# Substitutions in a nanobody against a phage tail assembly chaperone-like protein

The target is a bacterial phage tail assembly chaperone-like domain-containing protein.

Target sequence: MPCDPPAPQLTWDDIRARRDALLRSSDWTQLNDVPMDPALRSAWAQYRQALRDIPQVFSDPADVVWPEPPVSVTSG

Starting nanobody, numbered sequentially along the chain: QVQLQESGGGLVQAGDSLRLSCTTSGSISKGYLMGWFRQAPGEEREFGASITYNGNTDYADSVKGRFTISRDNAKNTVYLQMNSLKAEDTAVYYCAATTNYAFILYSAYKYWGQGTQVTVSS

Predicted complex (target, then binder):
């Protein structure tokens, strides 16, 4: 159970909940009947692997750097 | 502040090999994906290769099998080994960093080096 921090202090439960939500929202990219350019398919697979690796890469929830999904590059 | 520094460019003959290095400073660290792009005169920056923090790689079709990207996280350095160089590989090569997994798009990259010239003569 995460502690109630006095400021927005993250716990590993908070990190895992966000990671799991991001994995769920990208599950559609793993369906075999979705037409997808091989580079984009690789990008989504690598994005999802980066999400799964967060607890191994970062030792402190406050230091977590979230991968951004490959559809977020617009207008800019 | 975040800085990227390329080195290792130069003039070589077709068929030669060359290794580029990209050293990061500042706060580029865990969670960053690194890429190499190249730009020939009059062209847009073209994706060459990318590598995640954990070593997963991707390559443009034009360099696949000839170029190898690698990283040494302890040295904050990314390498591009370029074998069997051709005149078409002549370009300024740029190192770049992002957290965005649209890694083939130059617009997804936030931090850029100054570039290093690679010239391949026939």
């Amino acid at each position: 159970m995460p502690c109630d921090p006095p400021a927005p202090q993250l716990t590993w439960d908070d990190i895992r909940a966000r990671r799991d939500a991001l994995l769920r929202s990208s599950d559609w990219t793993q369906l075999n009947d979705v037409p997808m350019d091989p580079a984009l398919r690789s990008a989504w697979a690598q994005y999802r692997q980066a999400l799964r690796d967060i607890p191994q890469v970062f030792s402190d929830p406050a230091d977590v750097v979230w991968p951004e999904p490959p559809v977020s590059v617009t207008s800019g | 502040q975040v800085q990227l520094q390329e080195s290792g460019g130069g003039l070589v003959q077709a068929g030669d090999s060359l290794r580029l290095s990209c050293t990061t400073s500042g706060s580029i660290s865990k969670g960053y994906l690194m890429g190499w792009f190249r730009q020939a005169p009059g062209e847009e920056r073209e994706f060459g290769a990318s590598i995640t923090y954990n070593g997963n790689t991707d390559y443009a079709d034009s360099v696949k099998g000839r170029f190898t990207i690698s990283r040494d996280n302890a040295k904050n350095t990314v390498y591009l080994q370029m074998n069997s160089l051709k005149a078409e590989d002549t370009a300024v090569y740029y190192c770049a960093a992002t957290t965005n997994y649209a890694f083939i798009l130059y617009s997804a990259y936030k931090y850029w080096g100054q570039g290093t010239q690679v010239t391949v003569s026939s």

None of these binders has been made or assayed; all structures and binding effects are predictions.

## Round 1: T99R, S107Y and A108G

The starting nanobody is the first template. In its CDR3 loop, T99 hydrogen-bonds to target E68, including backbone to backbone, while S107 grazes target V73 and A108 rests against it. Predicted affinity falls sharply. The model cannot place the variant reliably; arginine may disrupt the pairing with E68, but the three effects are inseparable.

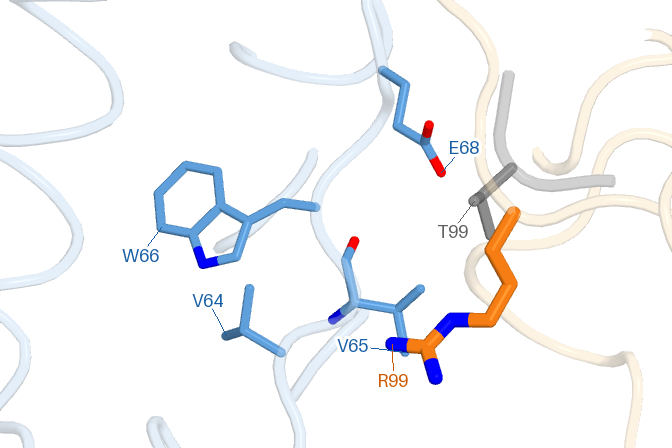
T99R near target V65, W66 and E68, with the old side chain gray, the new orange and target residues blue. In every panel, a dashed line is a polar contact in that particular model; the discussion ignores those that don't recur across predictions.

## Round 2: N100S

Binder N100 lies against target E68 and hydrogen-bonds to S72. The variant is a better predicted binder and becomes the template. Serine keeps the E68 contact without the S72 bond; elsewhere, binder F103 gains target Q46 and binder L105 loses target V73. These exchanges do not clearly explain the gain.

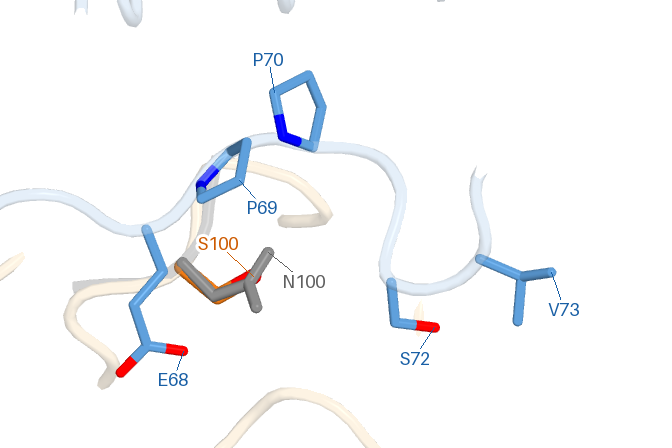
N100S beside target E68, P70 and S72.

## Round 3: N54S, T99N and F103L

Binder N54, in CDR2, hydrogen-bonds to target D53. T99 meets target V65 and E68, and F103 covers A43 and Q46 on a target helix. Predicted binding is greatly reduced. No dependable complex emerges, perhaps because three separate attachments change together.

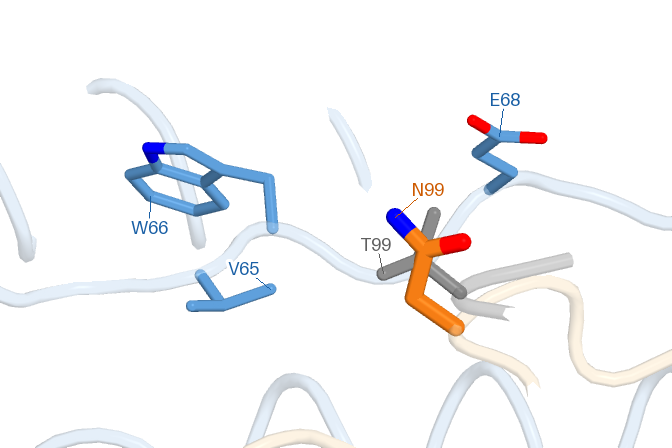
T99N with target V65, W66 and E68.

## Round 4: Y101G

Binder Y101 nestles among target Q46, Y47, A50, P67 and P70, and pairs its backbone with that of E68. By the model, the variant is far less likely to bind. Its placement is uncertain. Glycine removes a ring bridging helix and loop, and probably loosens the paired backbone too.

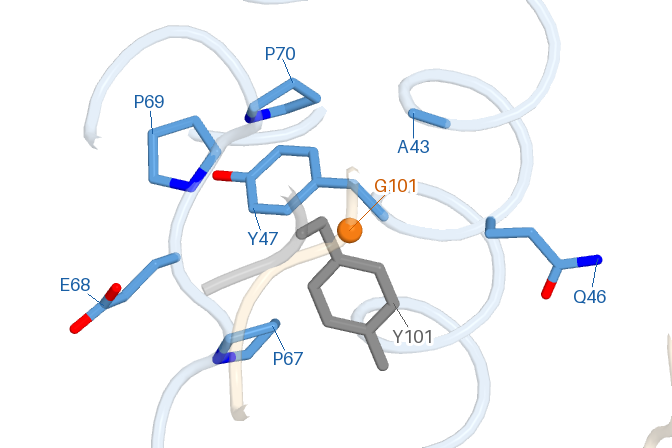
Y101G amid target Q46, Y47, P67 and P70.

## Round 5: S29F, K30W and N54D

In CDR1, S29 brushes target V65 and K30 leans on target V57; binder N54 bonds to target D53. Predicted affinity drops steeply, leaving no clear binding orientation. Aspartate could repel D53, although the two bulky aromatics may also contribute.

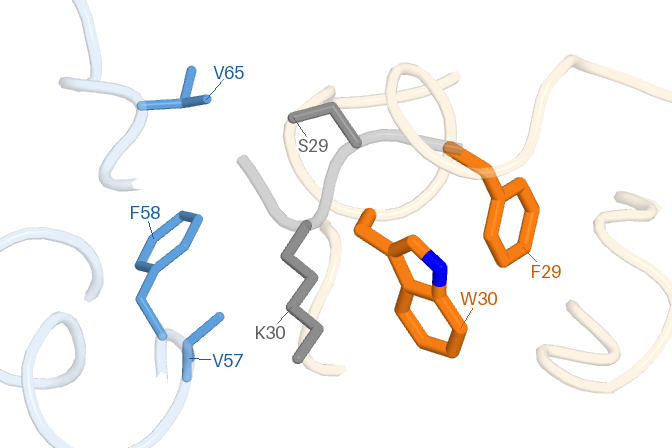
K30W and S29F near target V57, F58 and V65.

## Round 6: A102Y

The methyl group of binder A102 sits against target P70. Tyrosine here makes a much poorer predicted binder. The model finds no convincing fit, suggesting too little room for a ring beside this target loop.

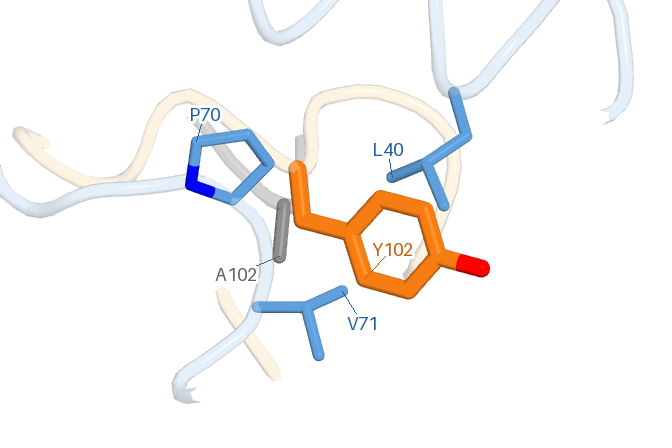
A102Y with target L40, P70 and V71.

## Round 7: K30R

Binder K30 contacts target V57. Predicted binding is essentially unchanged, so the template keeps lysine. Arginine touches target V57 and F58 and hydrogen-bonds to the V57 backbone. The extra contacts bring no evident benefit; either long side chain may cover this hydrophobic patch adequately.

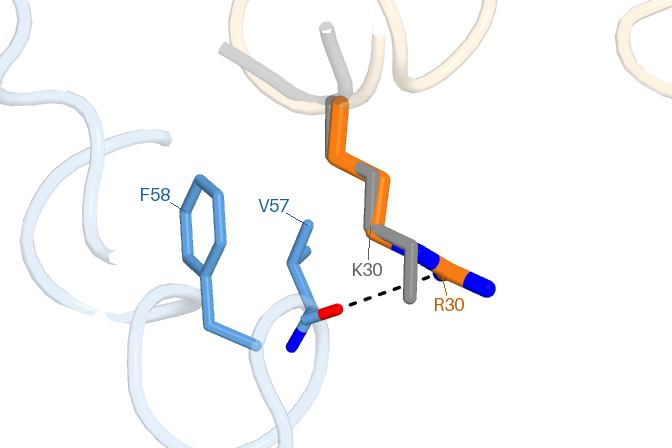
K30R beside target V57 and F58.

## Round 8: T99R, S100H and Y101N

These consecutive CDR3 residues all meet target E68, and Y101 also reaches the helix. Predicted affinity falls a long way, with no trustworthy arrangement of the partners. Loss of the ring is a plausible contributor, given round 4.

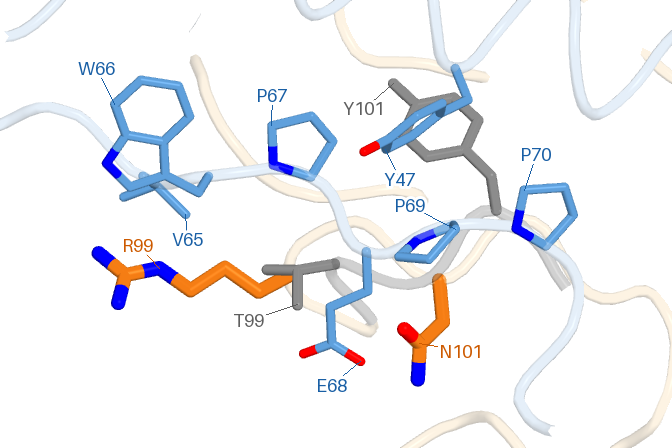
Y101N and T99R near target Y47, W66 and E68.

## Round 9: G31E, Y32E and S100G

Binder G31 skims target F58 and V65, Y32 has no consistent partner, and S100 adjoins target E68. The result is a far poorer predicted binder whose contacts cannot be assigned. Two new carboxylates may suit the hydrophobic patch badly, while glycine may slacken CDR3.

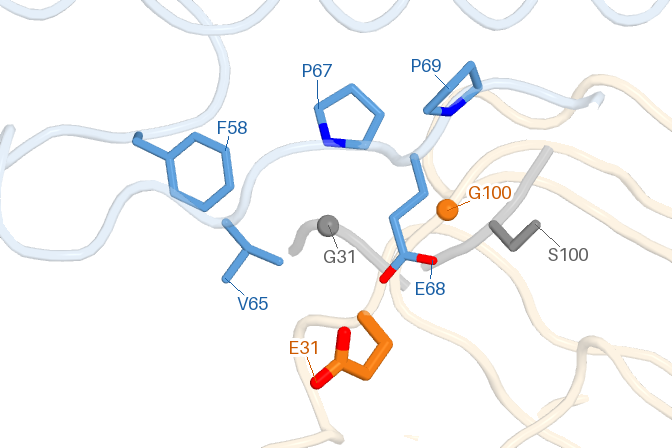
G31E and S100G with target F58, V65 and E68.

## Round 10: S100Y

Binder S100, against target E68, now changes alone. Predicted binding is strongly reduced, and the docking becomes uncertain. Since asparagine is accommodated and serine preferred, the position probably favors a small side chain.

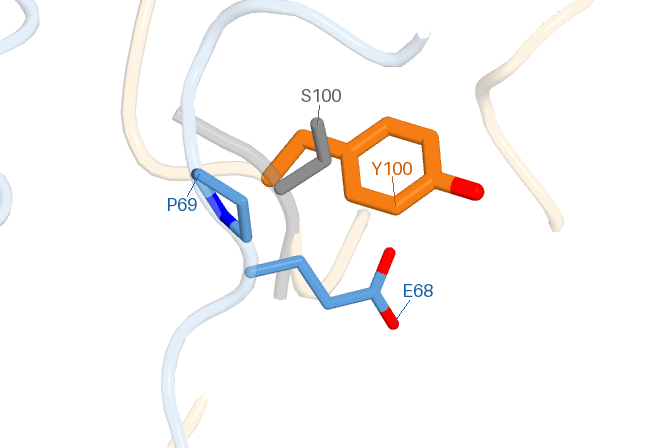
S100Y beside target E68 and P69.

## Round 11: N54G, S100I and Y101H

Binder N54 bonds to target D53, S100 touches target E68, and Y101 spans the target's helix and loop. The model rates this variant much less likely to bind.

Glycine gives up the D53 bond, isoleucine adds target V71, and histidine keeps tyrosine's partners except P70. Binder T52 and F103 gain target Q46 and S42, respectively. The lost interactions, or bulk at position 100, may outweigh these additions.

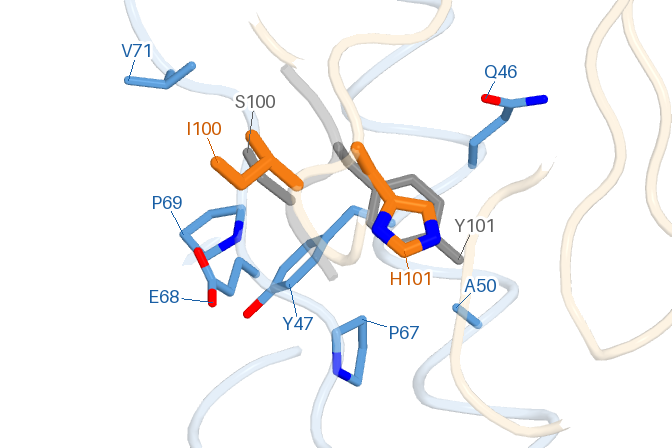
Y101H and S100I among target Y47, P67, E68 and V71.

## Round 12: F103I

Binder F103 lies across target A43 and Q46. With isoleucine, predicted affinity falls heavily. Only the Q46 contact remains, suggesting that a shorter, branched side chain cannot cover the helix as a flat ring does.

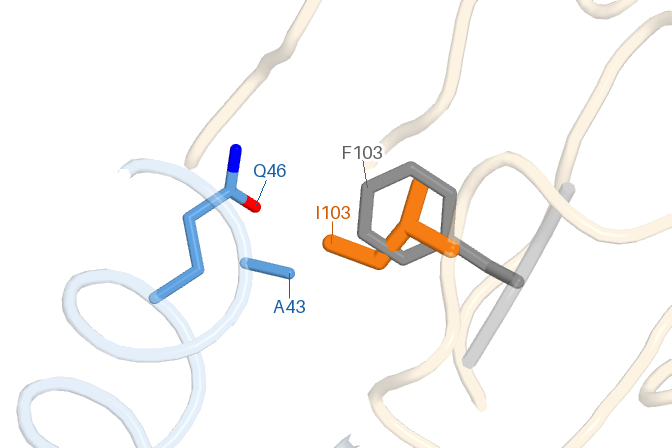
F103I against target A43 and Q46.

## Round 13: S29Y, D58Q and Y101L

Binder S29 lightly contacts target V65, D58 hydrogen-bonds to target Q46, and Y101 fills the space around target Y47 and P67. A large loss of predicted binding follows, without a reliable geometry. Leucine may replace the ring poorly, though its effect is not isolated.

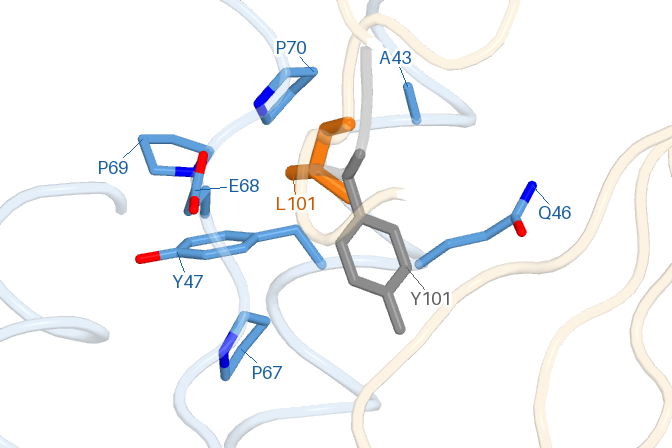
Y101L amid target Q46, Y47, P67 and P70.

## Round 14: M34L, A102S and F103W

Binder M34, in CDR1, makes no lasting target contact; A102 touches target P70, and F103 target A43 and Q46. Predicted affinity rises, and all three substitutions enter the template.

Serine hydrogen-bonds to the backbone of target V71, tryptophan retains both helix contacts, and leucine stays out of contact. Target Q46 gains binder N56 as a neighbor but loses its bond to binder D58. The new hydroxyl and broader ring plausibly help, but no single substitution can be credited.

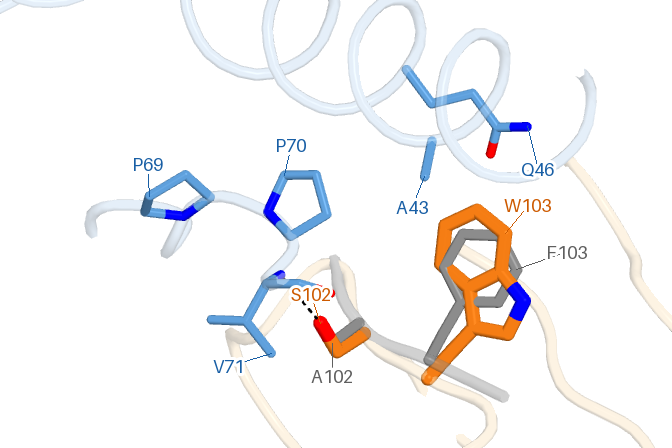
F103W and A102S with target A43, Q46, P70 and V71.

## Round 15: G31Y, D58N and I104Y

Binder G31 just reaches target F58 and V65, while D58 and I104 have no steady partners in this template. Predicted binding is severely reduced, and no well-defined complex forms. A ring in place of glycine might crowd or reshape CDR1.

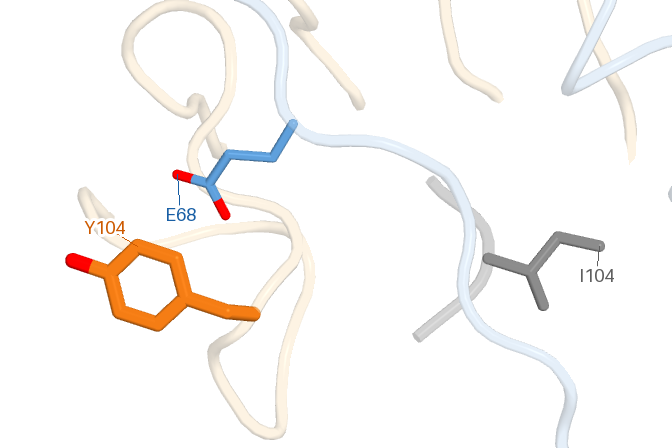
I104Y near target E68.

## Round 16: N54S, T99S and Y101L

Binder N54 and T99 bond to target D53 and E68, respectively, and Y101 lodges beside target Y47. This combination is a much poorer predicted binder, with no secure placement. Trimming all three side chains may weaken hydrogen bonding and packing together.

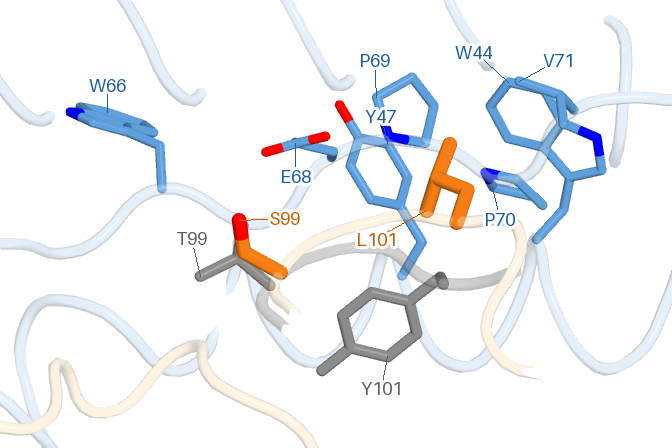
Y101L and T99S near target Y47, W66 and E68.

## Round 17: I104Y

Binder I104, in CDR3, has no persistent target contact. Predicted affinity falls. Tyrosine only grazes target L40 and V71, which does not explain the decline. The larger loss in round 15 suggests that G31Y or D58N added harm there.

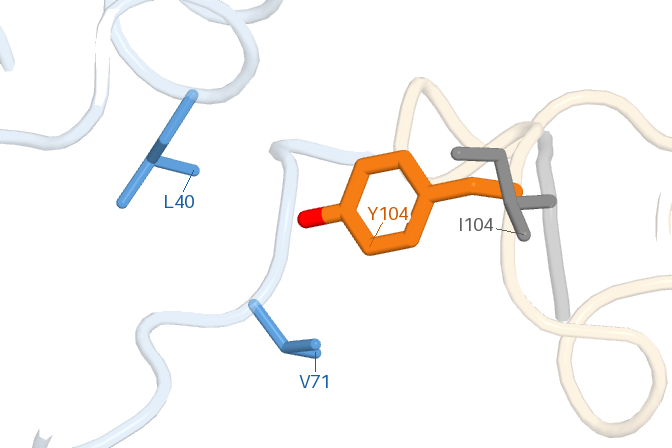
I104Y beside target L40 and V71.

## Round 18: K30M, Y101E and S102I

Binder K30 rests on target V57 and F58, Y101 bridges helix and loop, and S102 bonds to target V71. Binding becomes far less likely by the model, which settles on no orientation. Glutamate probably brings charge into a largely nonpolar site, and isoleucine lacks serine's hydroxyl.

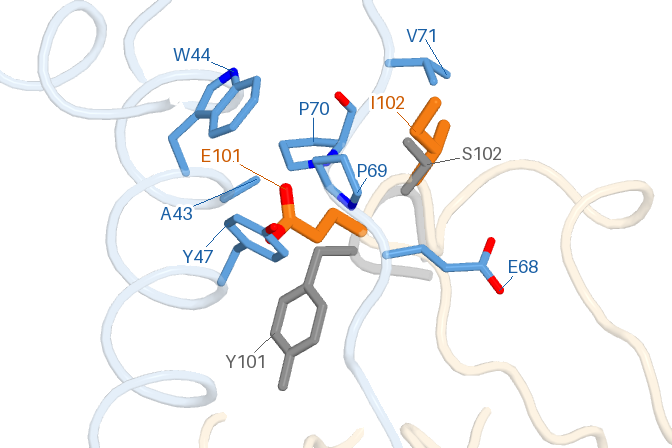
Y101E and S102I among target Y47, P70 and V71.

## Round 19: T99D

Binder T99 is hydrogen-bonded to target E68. Predicted affinity falls markedly. The nanobody shifts, and aspartate makes no sustained target contact, plausibly because it and E68 repel each other.

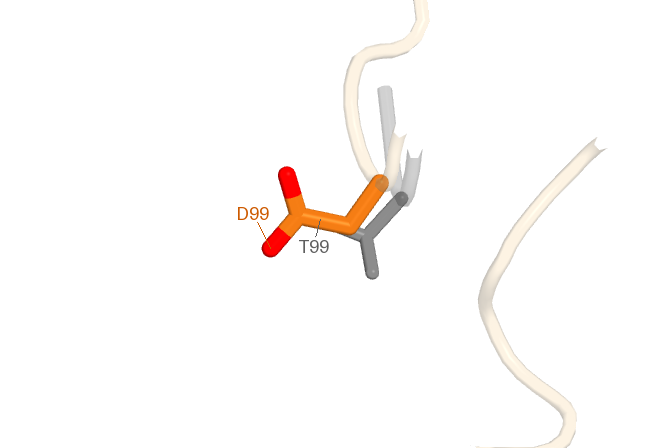
T99D, with the earlier binder superimposed on the variant.

## What the target wants from a binder

The best design carries M34L, N100S, A102S and F103W, and is a better predicted binder than the start, with a confidently modelled interface.

Final sequence: QVQLQESGGGLVQAGDSLRLSCTTSGSISKGYLLGWFRQAPGEEREFGASITYNGNTDYADSVKGRFTISRDNAKNTVYLQMNSLKAEDTAVYYCAATTSYSWILYSAYKYWGQGTQVTVSS

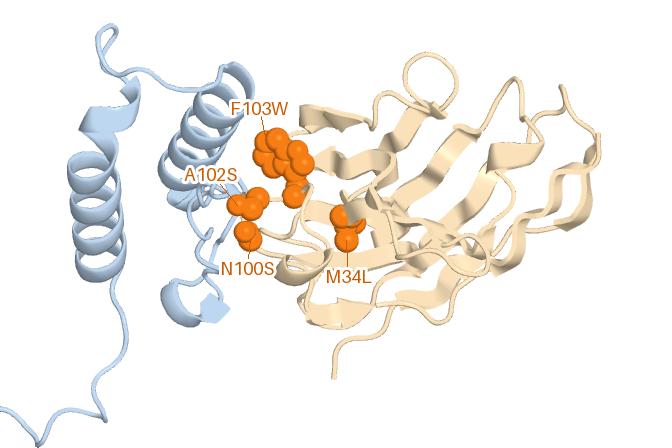
The final complex, with the target pale blue, the binder pale orange and substituted side chains as orange spheres.

The predictions favor a CDR3 that joins the target's helix to its neighboring loop. Binder T99 and Y101 pair with the backbone of target E68, while the tyrosine ring fits among target Y47, A50, P67 and P70. Binder position 103 favors an aromatic ring over target A43 and Q46. Positions 100 and 102 favor small side chains, with S102 able to bond to the backbone of target V71.

Around this core, binder K30 and Y53 cover target V57, Y32 meets target V65, N56 meets target Q46, and N54 bonds to target D53. Their individual importance is less certain, and arginine serves about as well as lysine at position 30.

The predictions argue against removing the rings at binder positions 101 and 103, adding tyrosine at 100, 102 or 104, and placing aspartate at 99, opposite the target's glutamate.